Researcher: How does an antibody grip a site where acidic side chains and an arginine lie among small nonpolar residues and aromatic rings, mostly on strands? The target is listed as protein export cytoplasm protein SecA ATPase RNA helicase, from Alphaproteobacteria, possibly just one domain.

Target: MCKGQAVATALISDDDRTRVTRFDFAPGSETGWHVHEYDYVIVTLTDCSMKMREPGDVEKETLIPAGTVYRRDKGIEHNVINAGASQMSFVEIELLE

Starting Fv: VH: QVQLQQSGPRLVRPSQTLSLTCAISGDSVSNSNYAWSWIRQSPSRGLEWLGRTSILRETENYYAVSVKSRITVNPDTSRNQFTLQLNSVTPEDTALYYCARGINHLLRVYGFDYWGQGTLVTVSS VL: QSALTQPASVSGSPGQSITISCTGTSSDYKKLDGVSWYQQHPDKAPKVLLYDVNKRPSGVSSRFSGSKSGNTASLTISGLQAEDQADYHCSSIDKRLRIVFGGGTKLTVL

Predicted complex (target, then binder):
């Protein structure tokens, strides 16, 4: 994991049921490869121009408006990249059960 | 050639503050690929992680529950070092203290690849 | 809480393979996350052998390998040598992103 890494900020870190993290991406920055261990909810804080790399050389691009809320299941493996020219930010709410 | 050099007192009286410094060469305390930690070791507790740098902001998941009410870990970018302050020490804080560089990814520290030389701190009157 | 259990001691003869276990003790460790292993000789700082389960830093012998299954991680040392006699520590990330260490394992080479 080298240059251009997204910045992660812990918003809620001592709750038994959730873990809440804010992610901030400068243009071109990325999470790096990771696997989600928990189901999670995303709330976008900005318009998000995302490029997502997945196993098998799969690459997807999408534009998600600010204020969008959606849920993803655990087990997803990907690298998330800010494909836009502006800062991209969202909140990730992990359901720890 | 990353090197971590520790300094600080080896004897501290009960109720005082334990202060240790870890100077970094070959890397920057501001490098977000790493988290800079304090770890102590004693016969009764083994290795015990105490806390990590709060480069962006202070959060509770930067300190171990057992010490979080008494501990501060601070980076110093101008001197390229980070410090431990542990308030209100008791003899139970007697331990060998290490600073260490943690491999950081999205707030997860996956391991400590460089360690300081260790400072044995005794808390007694 | 230390939620990681290691055997207190293990022993082996030169040339043998041995395995040291590290087991999570609660539901907070359903999947041991970010497991790392350290070798510590007397009066020395710990030295990383493996991080993130099975990743070996440059300069660490390929005789050291790691694996994980469920809530148990394992360090395997093949071709045991006298200089492998040391304490071995495991570490993991808890679900609140704090670091925990196991109690340590003393390896004796007979």
């Amino acid at each position: 994991m080298c240059k251009g890494q997204a910045v992660a900020t812990a918003l809620i870190s001592d709750d038994d049921r959730t873990r809440v993290t804010r992610f901030d991406f400068a243009p071109g920055s990325e999470t790096g490869w990771h696997v989600h261990e928990y189901d999670y909810v995303i709330v976008t804080l900005t318009d998000c121009s995302m490029k997502m790399r997945e196993p098998g050389d799969v690459e997807k691009e999408t534009l998600i408006p600010a204020g969008t809320v959606y849920r993803r299941d655990k087990g997803i493996e990907h690298n998330v990249i800010n494909a836009g020219a502006s800062q991209m930010s969202f909140v990730e709410i992990e359901l720890l059960e | 050639q990353v090197q971590l050099q520790q300094s600080g007192p080896r004897l501290v009286r009960p109720s005082q503050t334990l202060s240790l410094t870890c100077a970094i060469s070959g890397d920057s305390v501001s490098n977000s690929n790493y988290a800079w930690s304090w770890i102590r070791q004693s016969p009764s507790r083994g290795l015990e992680w105490l806390g990590r740098t709060s480069i962006l902001r202070e959060t509770e998941n930067y300190y171990a529950v057992s010490v979080k009410s008494r501990i501060t870990v601070n980076p110093d970018t101008s001197r390229n070092q980070f410090t431990l302050q542990l308030n209100s020490v008791t003899p139970e804080d007697t331990a060998l203290y290490y600073c260490a560089r943690g491999i950081n990814h999205l707030l997860r520290v996956y391991g400590f690849d460089y360690w300081g030389q260790g400072t044995l701190v005794t808390v007694s009157s | 809480q230390s939620a990681l259990t290691q055997p207190a001691s293990v022993s082996g003869s030169p040339g043998q393979s041995i395995t040291i276990s590290c087991t999570g003790t609660s539901s907070d460790y359903k999947k041991l996350d970010g497991v790392s292993w350290y070798q510590q000789h007397p009066d020395k700082a710990p030295k990383v052998l493996l991080y993130d389960v099975n990743k070996r830093p440059s300069g660490v012998s390929s005789r050291f390998s790691g694996s994980k299954s469920g809530n148990t991680a394992s360090l395997t040392i093949s071709g045991l040598q006298a200089e492998d006699q040391a304490d071995y520590h495991c570490s993991s990330i808890d679900k609140r992103l704090r670091i925990v260490f196991g109690g340590g394992t003393k390896l004796t080479v007979l």

Modeller: All structures and binding outcomes here are a model's predictions, not measurements. Numbering runs sequentially along each chain, and antibody residues are marked heavy or light. Each mutant builds on the incumbent, the best design so far, and its replacements are kept only if it improves on that design.

Researcher: What does heavy N61S/L107I do?

Modeller: It is disfavored by the calculation. Heavy N61 originally rests against target S13, and heavy L107 against target A8, T9 and A10. The mutant cannot be placed reliably, and neither replacement can be singled out.

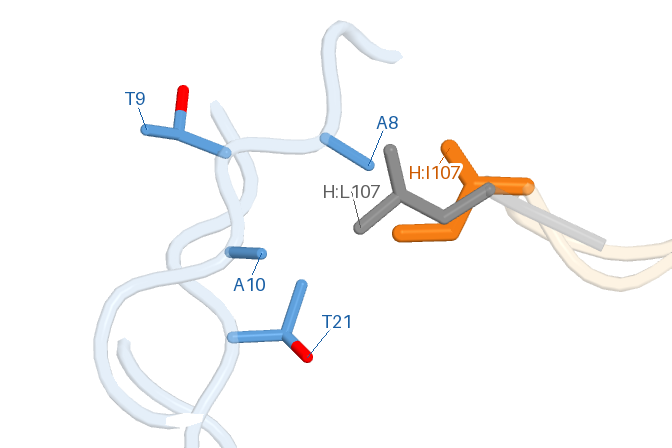
Heavy L107I beside target A8, T9, A10 and T21, with the old side chain gray, the new one orange and target residues blue. Each close-up shows one of several predicted models, with close polar atoms joined by dashes; the text counts only contacts that most of the models share.

Researcher: And heavy L56T?

Modeller: It is predicted to be harmless but no better, so the incumbent stays. The leucine has no stable contact, and threonine only grazes target V7 and A8. Elsewhere, changes may offset each other: heavy R57 gains a salt bridge to target D24, while heavy R108 loses one to target E37.

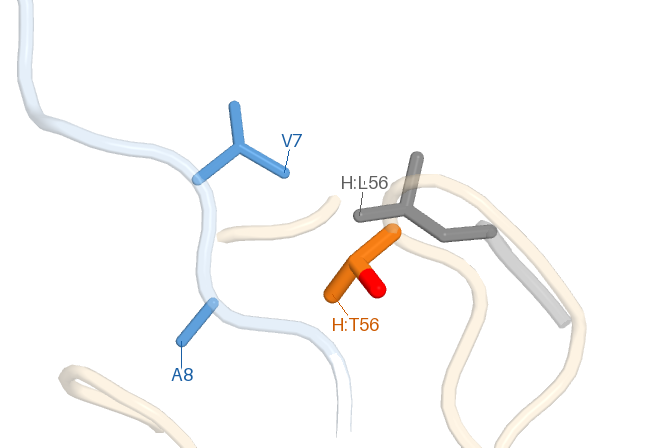
Heavy L56T with target V7 and A8.

Researcher: What about heavy N33G with light I93R?

Modeller: The calculation favors it, making it the incumbent. Glycine gives up faint contacts with target C2 and Q5, while light R93 forms a salt bridge to target E37 where isoleucine held nothing. The pose shifts, and heavy R108 gains a bridge to target E94. Charge pairing plausibly helps, though neither replacement is tested alone.

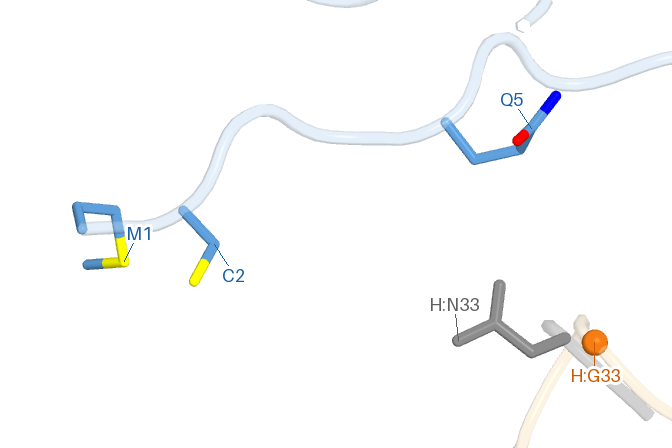
Heavy N33G with target M1, C2 and Q5.

Researcher: How does heavy E60P with light L97D fare?

Modeller: It is predicted to be very harmful. In the incumbent, heavy E60 has no steady partner and light L97 lies against target R19; the mutant has no dependable pose. Proline may distort its loop, or aspartate may sacrifice nonpolar packing.

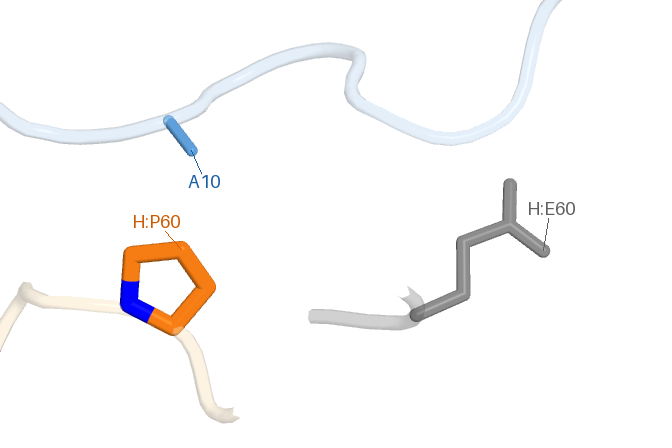
Heavy E60P with target A10, the old binder laid onto the new pose.

Researcher: Heavy H105T/R108I?

Modeller: The calculation strongly disfavors it. Heavy H105 hydrogen-bonds to the backbone of target T31 and touches target G32, while heavy R108 pairs with target E37 and E94. No trustworthy pose emerges after the change, perhaps because isoleucine cannot form those bridges and threonine has less reach.

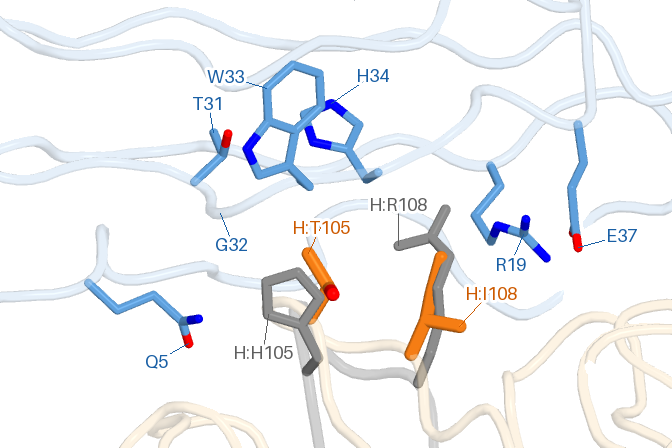
Heavy H105T/R108I with target R19, T31, G32 and E37.

Researcher: Suppose heavy L107R comes with light L97R.

Modeller: That is predicted to do great harm. Heavy L107 covers target A8 and A10, and light L97 meets target R19. With arginines, the placement becomes uncertain. Putting positive charges beside alanines and another arginine is a likely cost.

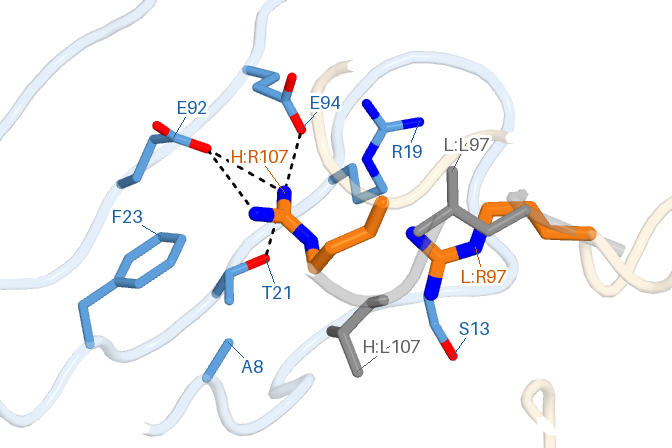
Heavy L107R and light L97R with target A8, R19, E92 and E94.

Researcher: What happens with light D33F?

Modeller: It is strongly favored by the calculation and becomes the incumbent. The aspartate presses a negative charge against target E37, whereas phenylalanine packs against both target E37 and Y38. This lone replacement earns the credit, probably by removing repulsion and adding contact surface together.

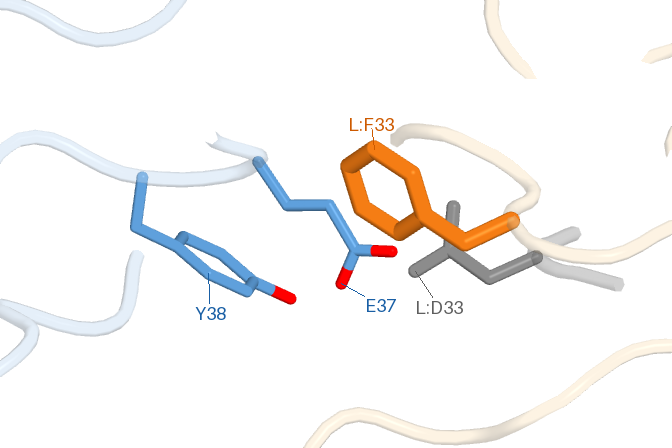
Light D33F with target E37 and Y38.

Researcher: And heavy R57L with light L97F?

Modeller: The prediction is that it is harmful. Heavy R57 skims target V7 and A8, while leucine settles on target T9. Light F97 keeps the contact with target R19 and adds target S13. The extra packing leaves the setback unexplained.

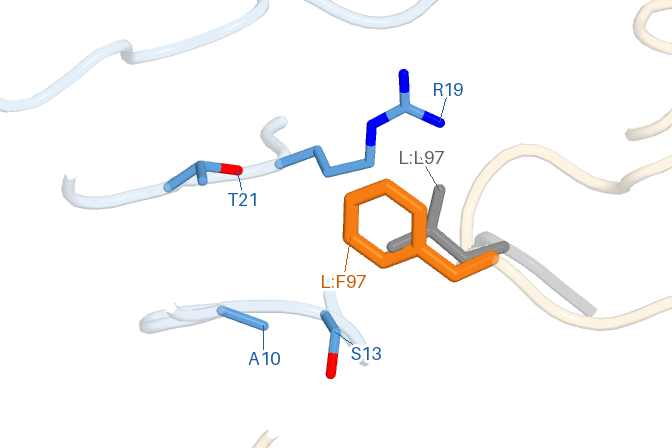
Light L97F with target A10, S13, R19 and T21.

Researcher: Heavy Y110L with light L97W?

Modeller: This is disfavored too. The heavy replacement loses a glancing contact with target E37, and light W97 extends beyond target R19 to A10 and S13. A large ring may fit less well than leucine despite touching more, but the accompanying replacements cloud that inference.

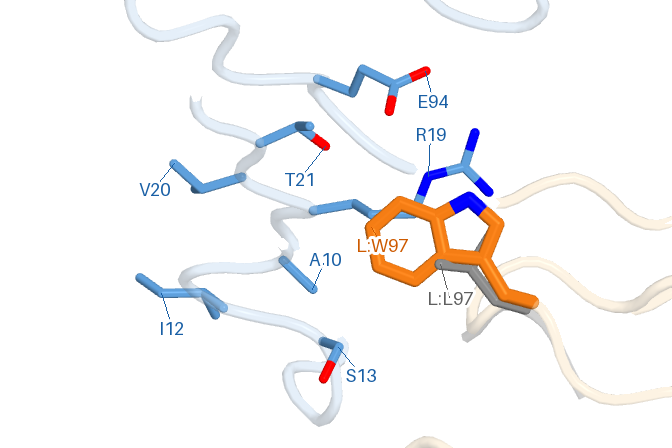
Light L97W with target A10, S13, R19 and neighbors.

Researcher: What does light K95N do?

Modeller: It is predicted to be harmful. Asparagine retains the backbone hydrogen bond to target R19 and contact with target L96, but trades lysine's hold on target D16 for a hydrogen bond to target Y38. Despite gains elsewhere, heavy K68 and light R98 lose salt bridges to target D14. Loosening this acidic stretch may be the cost.

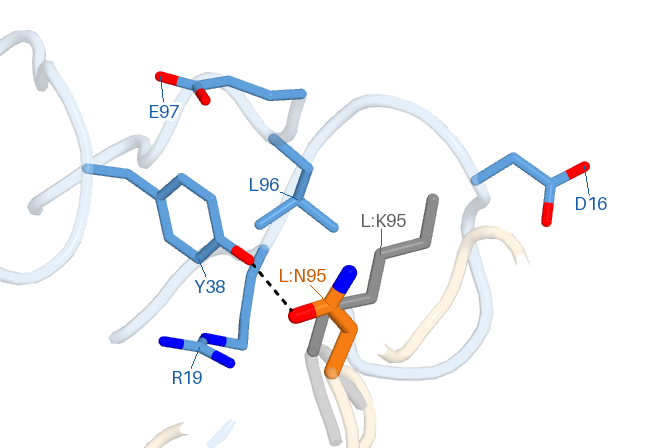
Light K95N with target D16, R19, Y38, L96 and E97.

Researcher: How about heavy L106P with light F33L?

Modeller: The calculation disfavors it heavily, with no reliable pose. Heavy L106 normally nestles against target F23, T31 and H34, and light F33 against target E37 and Y38. Either patch could suffer, since proline constrains the backbone and leucine lacks the flat ring.

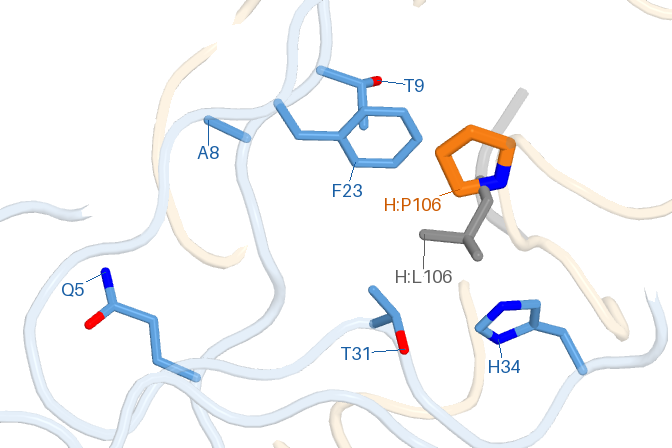
Heavy L106P with target F23, T31, H34 and neighbors.

Researcher: Heavy R57D with light K95R?

Modeller: That pair is predicted to be harmful. Heavy D57 loses the faint contact with target V7 and A8. Light R95 keeps target R19 and L96, but bonds to the backbone of target E97 instead of D16. Both replacements of this lysine thus let go of target D16, suggesting that contact matters.

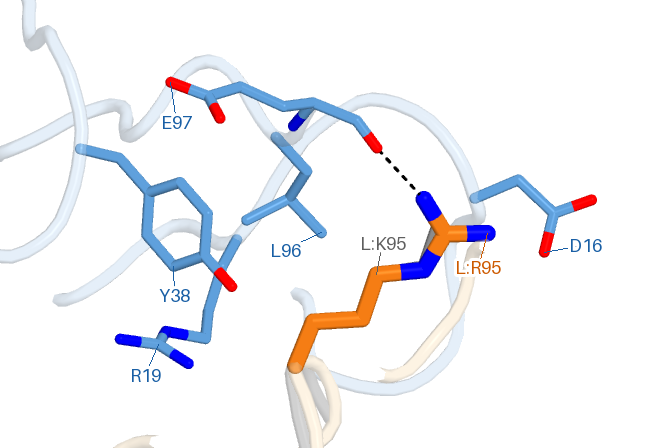
Light K95R with target D16, R19, Y38, L96 and E97.

Researcher: What of heavy L106G with light K31H?

Modeller: It is disfavored by the calculation. Glycine abandons target F23, T31 and H34, and the bridges from heavy K68 and light R98 to target D14 disappear. Histidine eases a like-charge approach to target K74, but any relief seems too small to compensate.

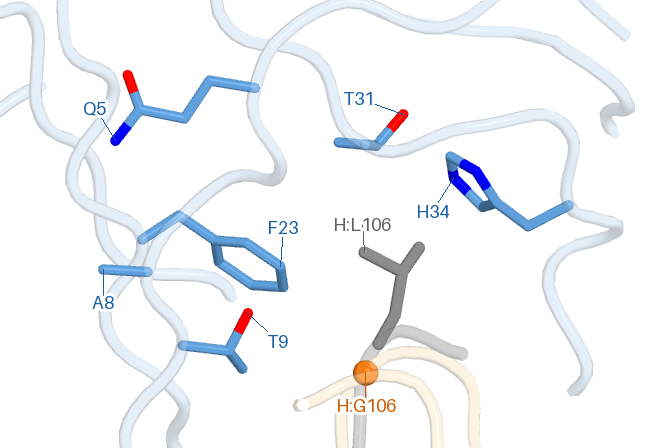
Heavy L106G with target F23, T31, H34 and neighbors.

Researcher: And heavy E60Q with light R98W?

Modeller: It is predicted to be helpful and takes over as incumbent. Heavy E60 only brushes target A8, and light R98 bridges to target D14; neither successor has a lasting contact. The pose shifts, bringing heavy L56 onto target A10, heavy L107 onto target L11 and light R96 onto target D15. Other contacts go, including heavy L106 with target F23. The benefit may be indirect, and cannot be assigned to either replacement.

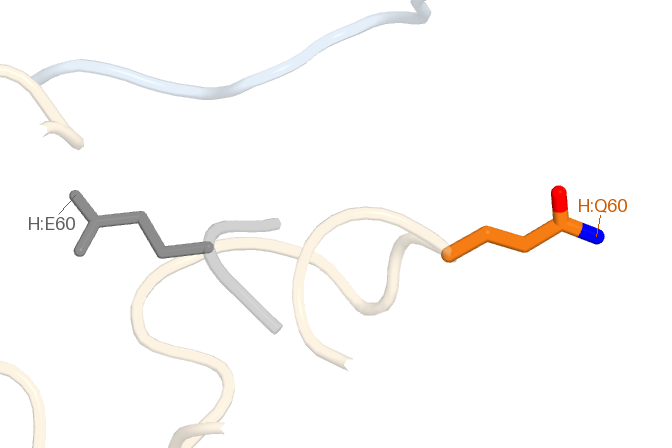
Heavy E60Q, the old binder laid onto the new pose, with no target residue close enough to draw.

Researcher: Heavy E58Y with light Y29F?

Modeller: The calculation disfavors it. Neither position engages the target steadily, before or after. Heavy L56 slips off target A10, but the contacts do not show why.

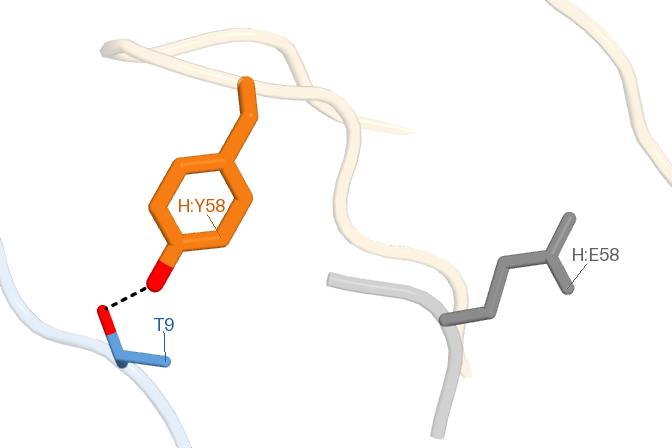
Heavy E58Y with target T9, the old binder laid onto the new pose.

Researcher: Which design comes out best overall?

Modeller: The one carrying heavy N33G/E60Q and light D33F/I93R/R98W. It is strongly favored over the start, with a confidently predicted interface.

Final Fv: VH: QVQLQQSGPRLVRPSQTLSLTCAISGDSVSNSGYAWSWIRQSPSRGLEWLGRTSILRETQNYYAVSVKSRITVNPDTSRNQFTLQLNSVTPEDTALYYCARGINHLLRVYGFDYWGQGTLVTVSS VL: QSALTQPASVSGSPGQSITISCTGTSSDYKKLFGVSWYQQHPDKAPKVLLYDVNKRPSGVSSRFSGSKSGNTASLTISGLQAEDQADYHCSSRDKRLWIVFGGGTKLTVL

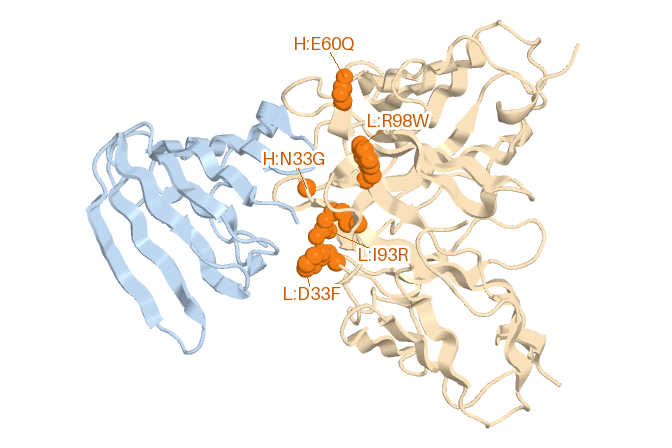
The whole final complex, target pale blue and binder pale orange, with side chains that differ from the start as orange spheres.

Researcher: So what does this target want from a binder?

Modeller: Around target E37, the predictions favor positive partners at light R93 and heavy R108 and, most clearly, an aromatic light F33 that also reaches target Y38. Along the acidic stretch, light R96 pairs with target D14 and D16, and lysine is preferred at light K95, where it holds the backbone of target D16.

The favored design also keeps heavy H105 bonded to the backbone of target T31, and leucines for packing: heavy L106 on target T31 and H34, heavy L107 on target L11, and light L97 on target R19.

The predictions argue against an acid beside target E37. Less certainly, since those replacements come in pairs, they discourage charges or large rings at light L97, proline or glycine at heavy L106, and arginine or isoleucine at heavy L107. Extra contacts alone do not ensure better predicted binding.